User: I'd like to learn what makes a nanobody better against one target, the DUF5678 domain-containing protein from Planctomycetota. Here are the sequences, each numbered straight along its chain.
Target: MNMQEFLKNRQQFCPDELAKYAGKFVAWSPDGSRILASDDDEFRLDATIKASGHDPADVLVSFVPYPDEVILGGGGIVE
Starting nanobody: QVQLVESGGGLVQAGGSLRLSCAASGRTRSIITMAWFRQAPGKEREFVAAVILEVLTRYADSVKGRFTISRDNAKNTVFLQMNSLKPEDTAVYYCAAGNTFQLSPRESEYAYWGQGTQVTVSS

A model of the two together, with the target as the first chain:
């Protein structure tokens, strides 16, 4: 994985699209440009990741915070 | 499901250097941000530094230029290189990990915490 490229693509992901996943865990494509799967339960994601043709061990998973749970003022260089 | 274990703390004279390590184990796939916090006796725990993946970093003003955070994702390990240590750096240093893409100075943004390692800087 190229971590700089991943982070660049992730930071460019549409904020309005990401907000649809608030309160859920999301699995990211290896290049950080797409959401492969989402679930309220991080542990259920493995089956969905496998169904999408990816090895769960190679996929980054992040939590998408609710808008009212983020740092006031938008938290620097992240979502 | 994630365990964090700090190491590398100890006693050092002012002006000296120390390197802390924090190894993550368990379900580390969701660890996006890793951070160091510290707590001096009788004080609130305070932010020291954070890193997203191996790329983006943030430092508290009090340590900027003296401390360097780095991360080896293949080893699930974060490091804190502490140079030019001062007696006021004396604290228990805690490793923390978060599952969001935030370089946050707030404790509440970090889901996992280590037990801490003591750093003592003598004058």
């Amino acid at each position: 994985m190229n971590m700089q490229e991943f982070l660049k693509n992730r930071q460019q992901f549409c904020p309005d699209e990401l907000a649809k996943y608030a309160g859920k865990f999301v699995a990211w494509s290896p290049d950080g440009s797409r959401i492969l799967a989402s679930d309220d339960d991080e542990f259920r994601l493995d089956a969905t990741i496998k169904a999408s043709g990816h090895d769960p061990a190679d996929v980054l998973v992040s939590f998408v915070p609710y808008p009212d749970e983020v740092i006031l003022g938008g938290g620097g260089i992240v979502e | 499901q994630v365990q964090l274990v700090e190491s590398g703390g100890g006693l050092v004279q002012a002006g000296g250097s120390l390197r802390l390590s924090c190894a993550a184990s368990g379900r580390t796939r969701s660890i996006i941000t890793m951070a160091w916090f510290r707590q001096a006796p009788g004080k609130e725990r305070e932010f020291v530094a954070a890193v997203i993946l191996e790329v983006l970093t943030r430092y508290a003003d009090s340590v900027k230029g003296r401390f360097t955070i780095s991360r080896d994702n293949a080893k699930n390990t974060v490091f804190l290189q502490m140079n030019s240590l001062k007696p006021e750096d004396t604290a228990v240093y805690y490793c923390a990990a978060g599952n969001t893409f935030q370089l946050s100075p707030r404790e509440s943004e970090y889901a996992y915490w280590g037990q801490g390692t003591q750093v003592t800087v003598s004058s």
How does the starting design sit?

Reply: All three binding loops (CDRs) touch the target. In CDR1, the binder's Arg27 and Arg29 form salt bridges with the target's acidic Asp46, and Arg27 also pairs with Glu42. Ile32 packs against Leu60 and Ser62. In CDR2, Ile52, Val55 and Leu56 rest on the target's Leu7, while Glu54 and Val55 touch Met3. In CDR3, Phe101 packs on Phe6, Leu7, Arg10 and Ser62, and Asn99 pairs backbone to backbone with Phe63. The structures are computed, and so is every verdict on binding, which reflects how a structure prediction model rates the interface; nothing here is measured, and whether any design really binds is unknown.

User: Take isoleucine 52 to phenylalanine in CDR2, with leucine 103 to alanine in CDR3. What happens?

Reply: The pair is predicted to weaken binding greatly, so the start remains the current lead. Ile52 packs on the target's Leu7, whereas Leu103 has no steady contact. With both mutations the model settles on no dependable pose, so there are no new contacts to read. Phenylalanine's extra bulk may fit poorly at 52, but the round can't separate the two.

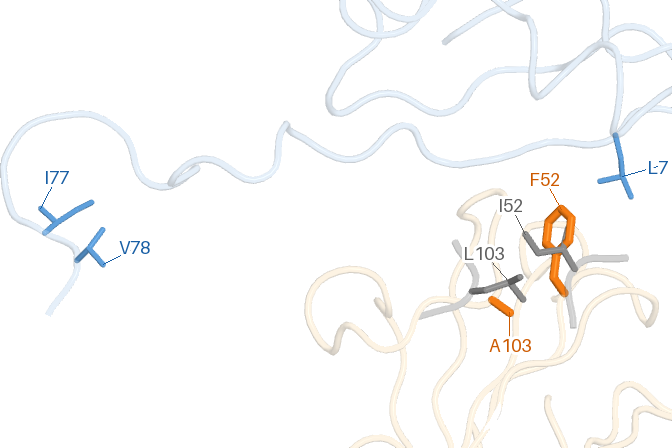
Isoleucine 52 to phenylalanine and leucine 103 to alanine, old side chains gray and new ones orange, with the target's Leu7, Ile77 and Val78 in blue. Dashes in these pictures mark polar contacts in a single prediction; a bond that most other predictions lack is treated as absent in the text.

User: Next, still in CDR2: glutamate 54 to valine and leucine 56 to tryptophan?

Reply: Binding is predicted to weaken, and the lead stays put. Oddly, the local contacts survive: Val54 still touches the target's Met3, and Trp56 keeps Leu7 while adding Gln11. Elsewhere, the binder's Arg29 loses its packing on Val59. These contacts don't really explain the drop.

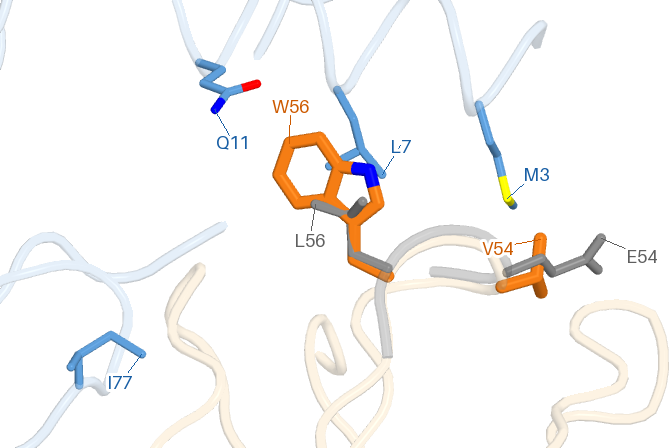
Leucine 56 to tryptophan and glutamate 54 to valine, beside the target's Met3, Leu7, Gln11 and Ile77.

User: Now CDR1: arginine 27 to asparagine, together with isoleucine 32 to tyrosine?

Reply: This one is predicted to weaken binding by a wide margin; the current lead is unchanged. Arg27 gives up its salt bridges to the target's Glu42 and Asp46, and Ile32 its place against Leu60 and Ser62. No reliable pose replaces them. One possible reason is that tyrosine is too large and polar for the spot Ile32 fills, though the mutations aren't tested apart.

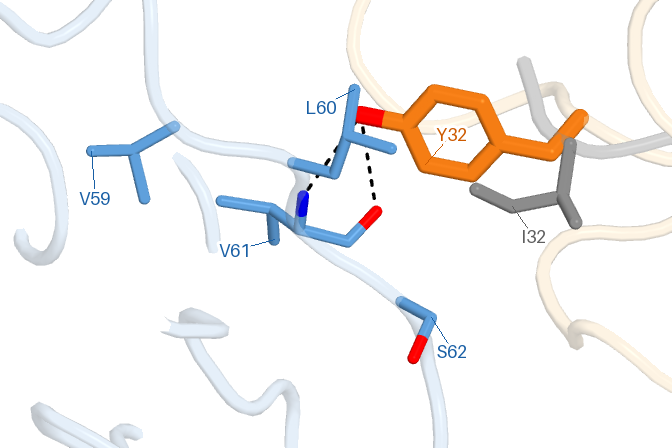
Isoleucine 32 to tyrosine, near the target's Val59, Leu60, Val61 and Ser62.

User: What about leucine 53 to lysine and valine 55 to glycine in CDR2?

Reply: Again a large predicted loss of binding, so nothing is carried forward. Leu53 only grazes the target's Met3, Phe6 and Leu60, but Val55 packs on Met3, Gln4 and Leu7. The model can't place the double mutant with any confidence. A charged lysine and a bare glycine probably suit this greasy patch less well than two hydrophobic side chains.

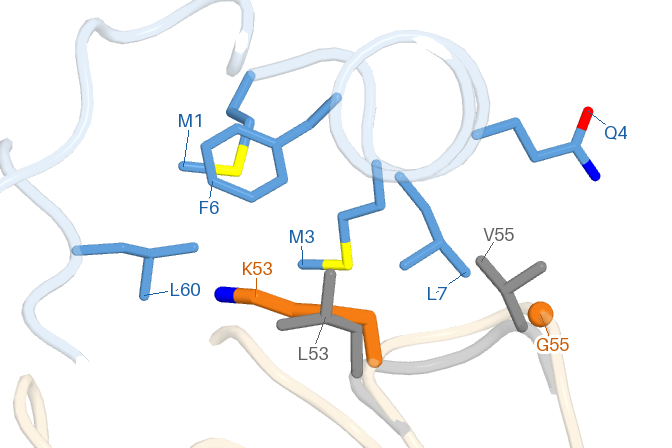
Leucine 53 to lysine and valine 55 to glycine, laid onto the earlier design's pose, with the target's Met1, Met3, Gln4, Phe6, Leu7 and Leu60.

User: Then isoleucine 52 to leucine, with glutamate 109 to glutamine in CDR3?

Reply: The pair is predicted to strengthen binding, and it becomes the current lead. Leu52 packs on the target's Leu7 just as Ile52 does. Gln109 lightly touches Glu69, where Glu109 has no steady contact; removing a negative charge near that acidic residue may help. Arg27 loses its contacts with Glu42, yet the design still comes out ahead.

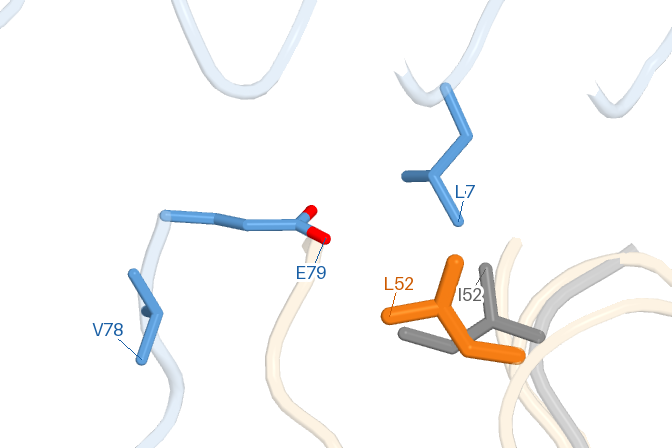
Isoleucine 52 to leucine, shown with the target's Leu7, Val78 and Glu79.

User: From that lead, try leucine 52 back to isoleucine, plus glutamine 102 to arginine in CDR3.

Reply: Predicted binding weakens, so Leu52 and Gln102 stay. Ile52 still packs on the target's Leu7. Arg102 now lies against Pro65 and Val70, where a charged side chain is perhaps a poor match for nonpolar neighbors. Arg27 regains Glu42, but Arg29 loses its packing on Val59 and Val61, and Ser30 also leaves Val61.

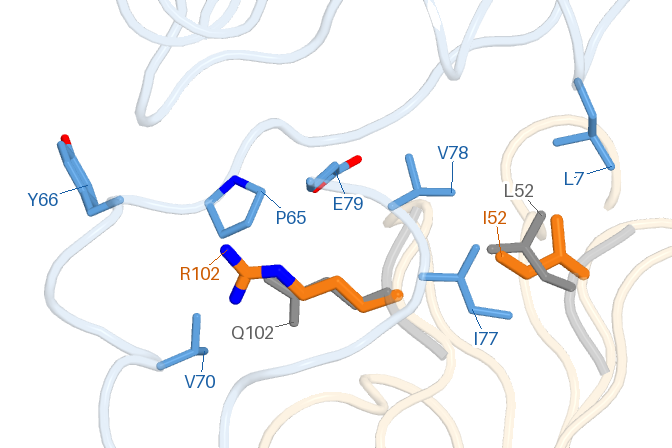
Glutamine 102 to arginine and leucine 52 to isoleucine, around the target's Leu7, Pro65, Tyr66, Val70, Ile77, Val78 and Glu79.

User: How about arginine 29 to serine in CDR1 and leucine 56 to histidine in CDR2?

Reply: They are predicted to weaken binding, and the lead holds. Arg29 has a salt bridge with the target's Asp46, a hydrogen bond to the backbone of Pro56, and packing on Val59 and Val61. Ser29 keeps only a backbone-to-backbone bond with Val61, while His56 swaps Leu7 for Ile77. Losing a positive charge opposite Asp46 is a likely part of the cost, though His56 may share the blame.

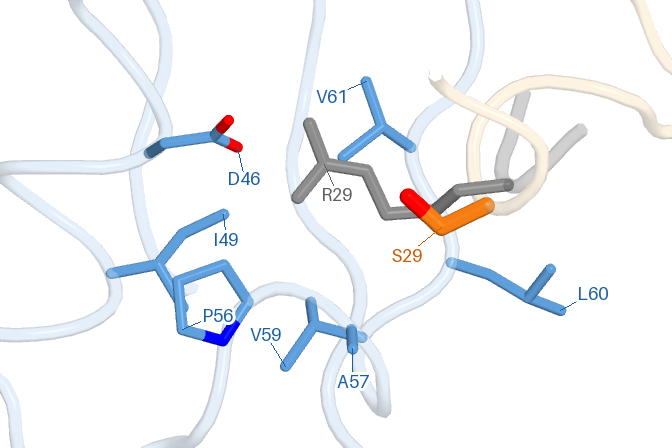
Arginine 29 to serine, facing the target's Asp46, Ile49, Pro56, Ala57, Val59, Leu60 and Val61.

User: Serine 30 to tyrosine in CDR1, and arginine 58 to glutamate in CDR2?

Reply: Here the model expects stronger binding, and both mutations join the current lead. Ser30 bonds to the target's Glu42 and packs on Val61; Tyr30 spreads over Phe25, Glu42 and Val61. Its larger aromatic surface is a plausible source of the gain. Arg58 gives up a hydrogen bond to the backbone of Gly74, and Glu58 finds no steady partner, so that loss appears affordable in this pairing.

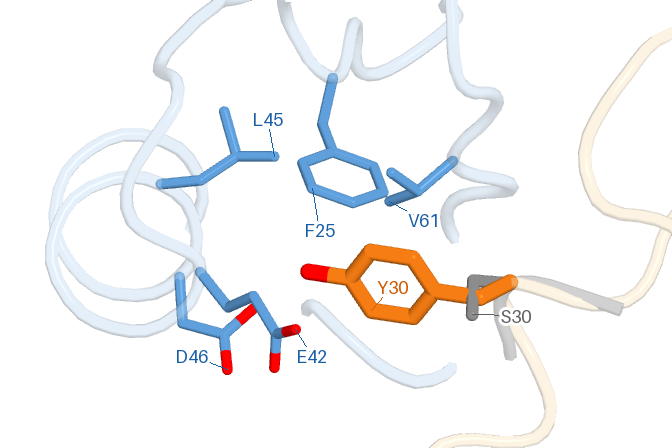
Serine 30 to tyrosine, beside the target's Phe25, Glu42, Leu45, Asp46 and Val61.

User: And tyrosine 30 back to serine, with asparagine 99 to valine in CDR3?

Reply: Binding is predicted to weaken; Tyr30 and Asn99 remain. Ser30 holds only the target's Val61, having lost Phe25 and Glu42. Val99 keeps the backbone pairing with Phe63 and even packs on it. The smaller contact at 30 is the more visible loss, although the round doesn't isolate it.

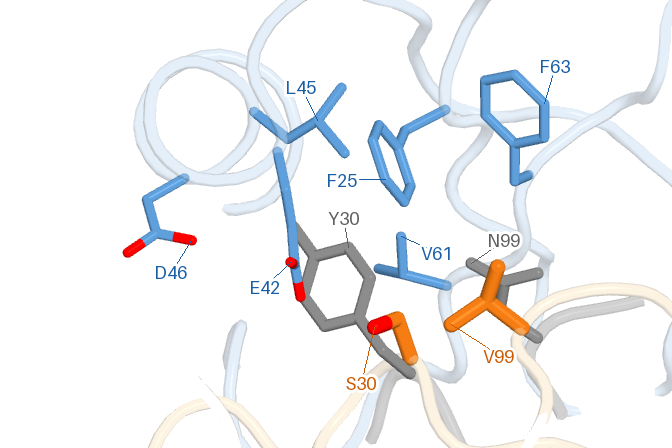
Tyrosine 30 to serine and asparagine 99 to valine, with the target's Phe25, Glu42, Leu45, Asp46, Val61 and Phe63.

User: What if tyrosine 30 becomes phenylalanine, while arginine 106 in CDR3 becomes lysine?

Reply: Predicted binding is essentially unchanged, so the current lead isn't replaced. Phe30 packs on the same three target residues as Tyr30: Phe25, Glu42 and Val61. That suggests the aromatic ring matters more here than the hydroxyl. Lys106 drops Arg106's contact with Ile71, with no clear net penalty for the pair.

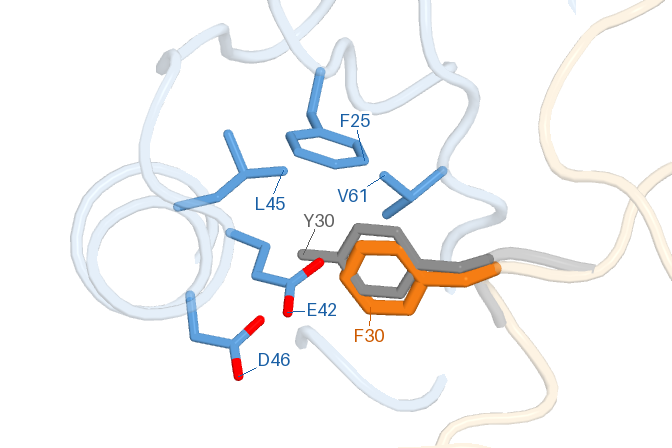
Tyrosine 30 to phenylalanine, near the target's Phe25, Glu42, Leu45, Asp46 and Val61.

User: Arginine 27 to aspartate in CDR1, and leucine 103 to glycine in CDR3?

Reply: That combination is predicted to weaken binding severely, and it is dropped. Arg27 has salt bridges with the target's Glu42 and Asp46, and Leu103 now pairs backbone to backbone with Gly76. The model finds no trustworthy pose for the mutant. An aspartate facing two acidic residues would likely be repelled, but glycine 103 could contribute too.

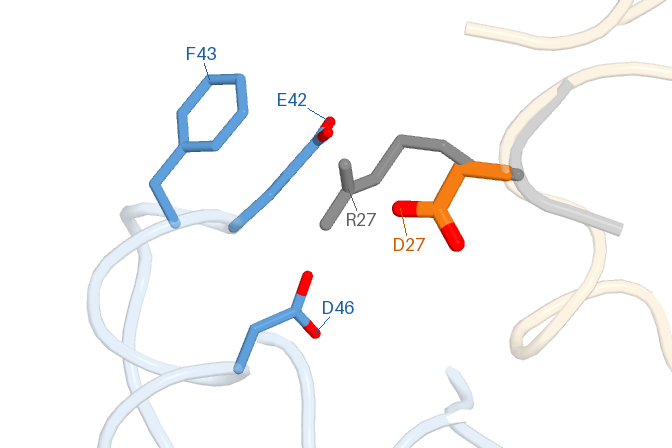
Arginine 27 to aspartate, laid onto the earlier design's pose, with the target's Glu42, Phe43 and Asp46.

User: Tyrosine 30 to aspartate, along with phenylalanine 101 to tyrosine in CDR3?

Reply: Another large predicted weakening; the lead is kept. Tyr30 sits on the target's Phe25, Glu42 and Val61, and Phe101 on Phe6, Arg10, Trp28 and Ser62. Neither set can be traced in the mutant, whose pose is unreliable. Asp30 probably suffers from the negative charge of Glu42; how much Tyr101 adds is unclear.

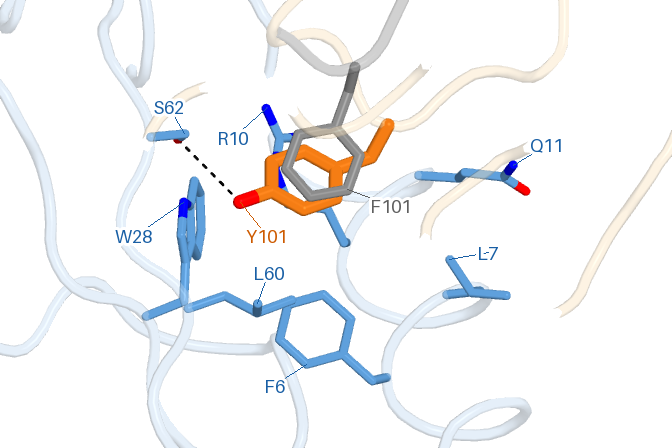
Phenylalanine 101 to tyrosine, among the target's Phe6, Leu7, Arg10, Gln11, Trp28, Leu60 and Ser62.

User: Two neighbors in CDR3, then: threonine 100 to serine and phenylalanine 101 to leucine?

Reply: The pair is predicted to weaken binding by a lot, leaving the lead in place. Ser100 keeps the target's Pro65 but loses Phe63. Leu101 retains Phe6, Arg10, Trp28 and Ser62, and even gains Leu60. The whole pose shifts, however, and Tyr30 comes off Phe25. Losing the aromatic ring at 101 may matter, but the contacts alone don't account for so large a drop.

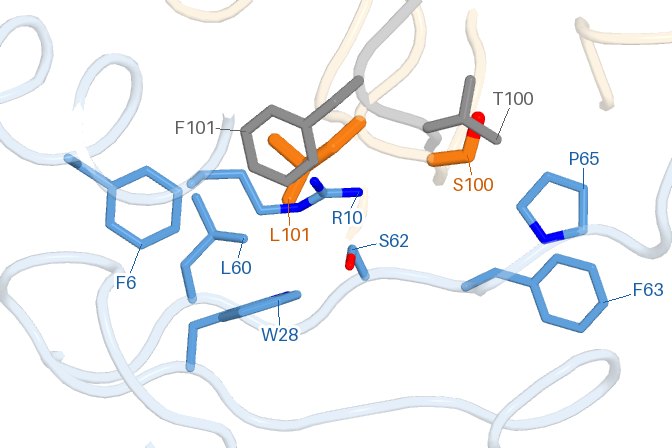
Phenylalanine 101 to leucine and threonine 100 to serine, with the target's Phe6, Arg10, Trp28, Leu60, Ser62, Phe63 and Pro65.

User: Leucine 53 to tryptophan in CDR2, with phenylalanine 101 to glutamine?

Reply: Binding is predicted to weaken sharply, so neither mutation is adopted. In the lead, Leu53 packs on the target's Met3 and Leu7, and Phe101 on Phe6, Arg10, Trp28 and Ser62. The mutant yields no dependable pose. Polar glutamine is probably a poor substitute beside Phe6 and Trp28, while Trp53's share remains unknown.

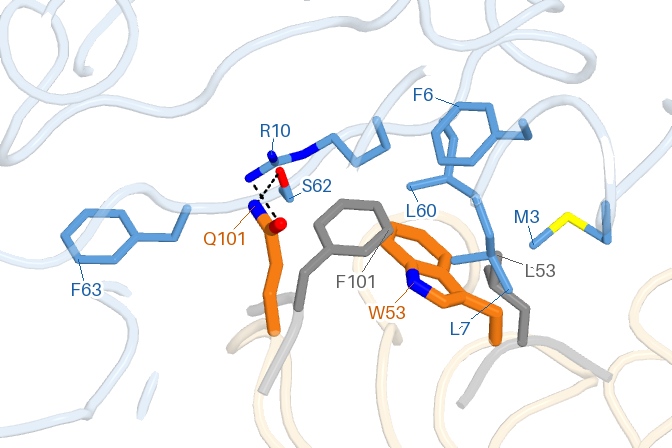
Phenylalanine 101 to glutamine and leucine 53 to tryptophan, around the target's Met3, Phe6, Leu7, Arg10, Leu60, Ser62 and Phe63.

User: Arginine 27 to glycine in CDR1, and glutamate 54 to aspartate in CDR2?

Reply: This pair is predicted to strengthen binding and becomes the current lead. Gly27 abandons the salt bridges to the target's Glu42 and Asp46 and touches nothing steadily. Meanwhile, Asp54 packs on Met3, which Glu54 merely grazes, and Tyr30 gains a hydrogen bond to Glu42. Arg29 and Asn73 each lose a packing contact. The contacts are mixed, so the source of the gain is uncertain.

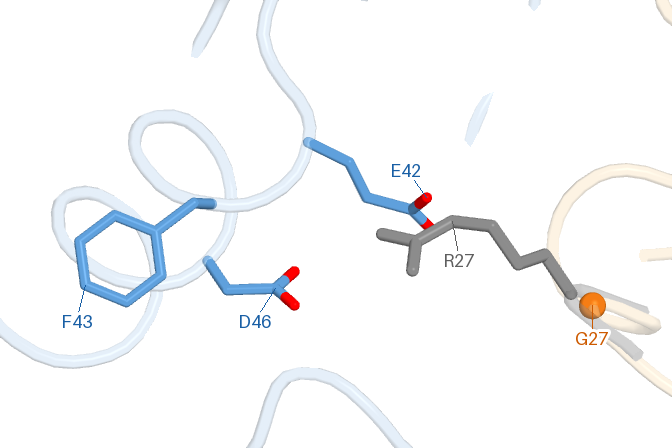
Arginine 27 to glycine, near the target's Glu42, Phe43 and Asp46.

User: Tyrosine 30 to serine again, this time with glutamine 109 to leucine?

Reply: Predicted binding weakens, and the lead stands. Ser30 still reaches the target's Phe25 and Val61 and bonds to Glu42, Leu109 only brushes Ile71, and Asn99 gains packing on Phe63. The contact list barely explains the loss; serine's smaller surface is one possible reason.

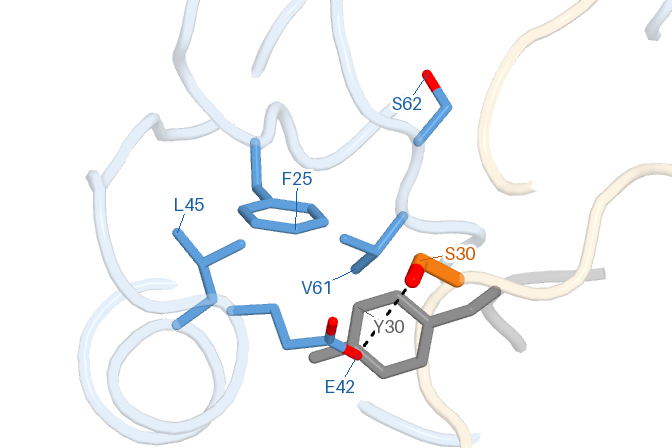
Tyrosine 30 to serine, with the target's Phe25, Glu42, Leu45, Val61 and Ser62.

User: So which design ends up best?

Reply: The lead from the round with Gly27 and Asp54. It carries Gly27, Tyr30, Leu52, Asp54, Glu58 and Gln109, and is predicted to bind far more strongly than the start, with a confidently modelled interface.
Best design: QVQLVESGGGLVQAGGSLRLSCAASGGTRYIITMAWFRQAPGKEREFVAAVLLDVLTEYADSVKGRFTISRDNAKNTVFLQMNSLKPEDTAVYYCAAGNTFQLSPRESQYAYWGQGTQVTVSS

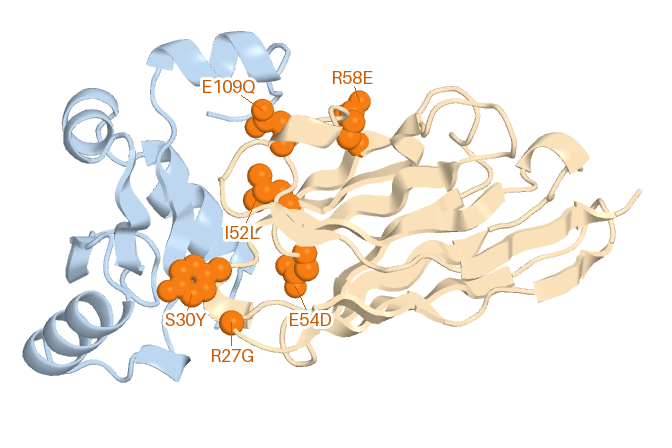
The whole complex, target pale blue and binder pale orange, with the side chains that differ from the start as orange spheres.

User: What does this target want from a binder, then?

Reply: The predictions favor a greasy core with a few well-placed polar contacts. At 101, phenylalanine sits among the target's Phe6, Leu7 and Trp28; tyrosine, leucine and glutamine all accompany large losses, though always beside another mutation. In CDR2, keep hydrophobic side chains at 53, 55 and 56 against Met3 and Leu7, and favor leucine at 52 over isoleucine or phenylalanine, remembering that these too are tested only in pairs.

In CDR1, position 30 favors an aromatic: tyrosine and phenylalanine look equivalent, serine does worse in both returns, and aspartate accompanies a collapse near Glu42. Arg29 is worth keeping for Asp46 and the backbone of Pro56. Arg27 looks dispensable despite its salt bridges, since glycine is tolerated alongside Asp54, but an acidic residue there is best avoided. In CDR3, Thr100 packs on Phe63 and Pro65, and the backbone at 99 pairs with Phe63.

The broader lesson is that counting contacts isn't enough: a salt bridge can prove expendable, and a mutation can keep its neighbors and still lose predicted strength.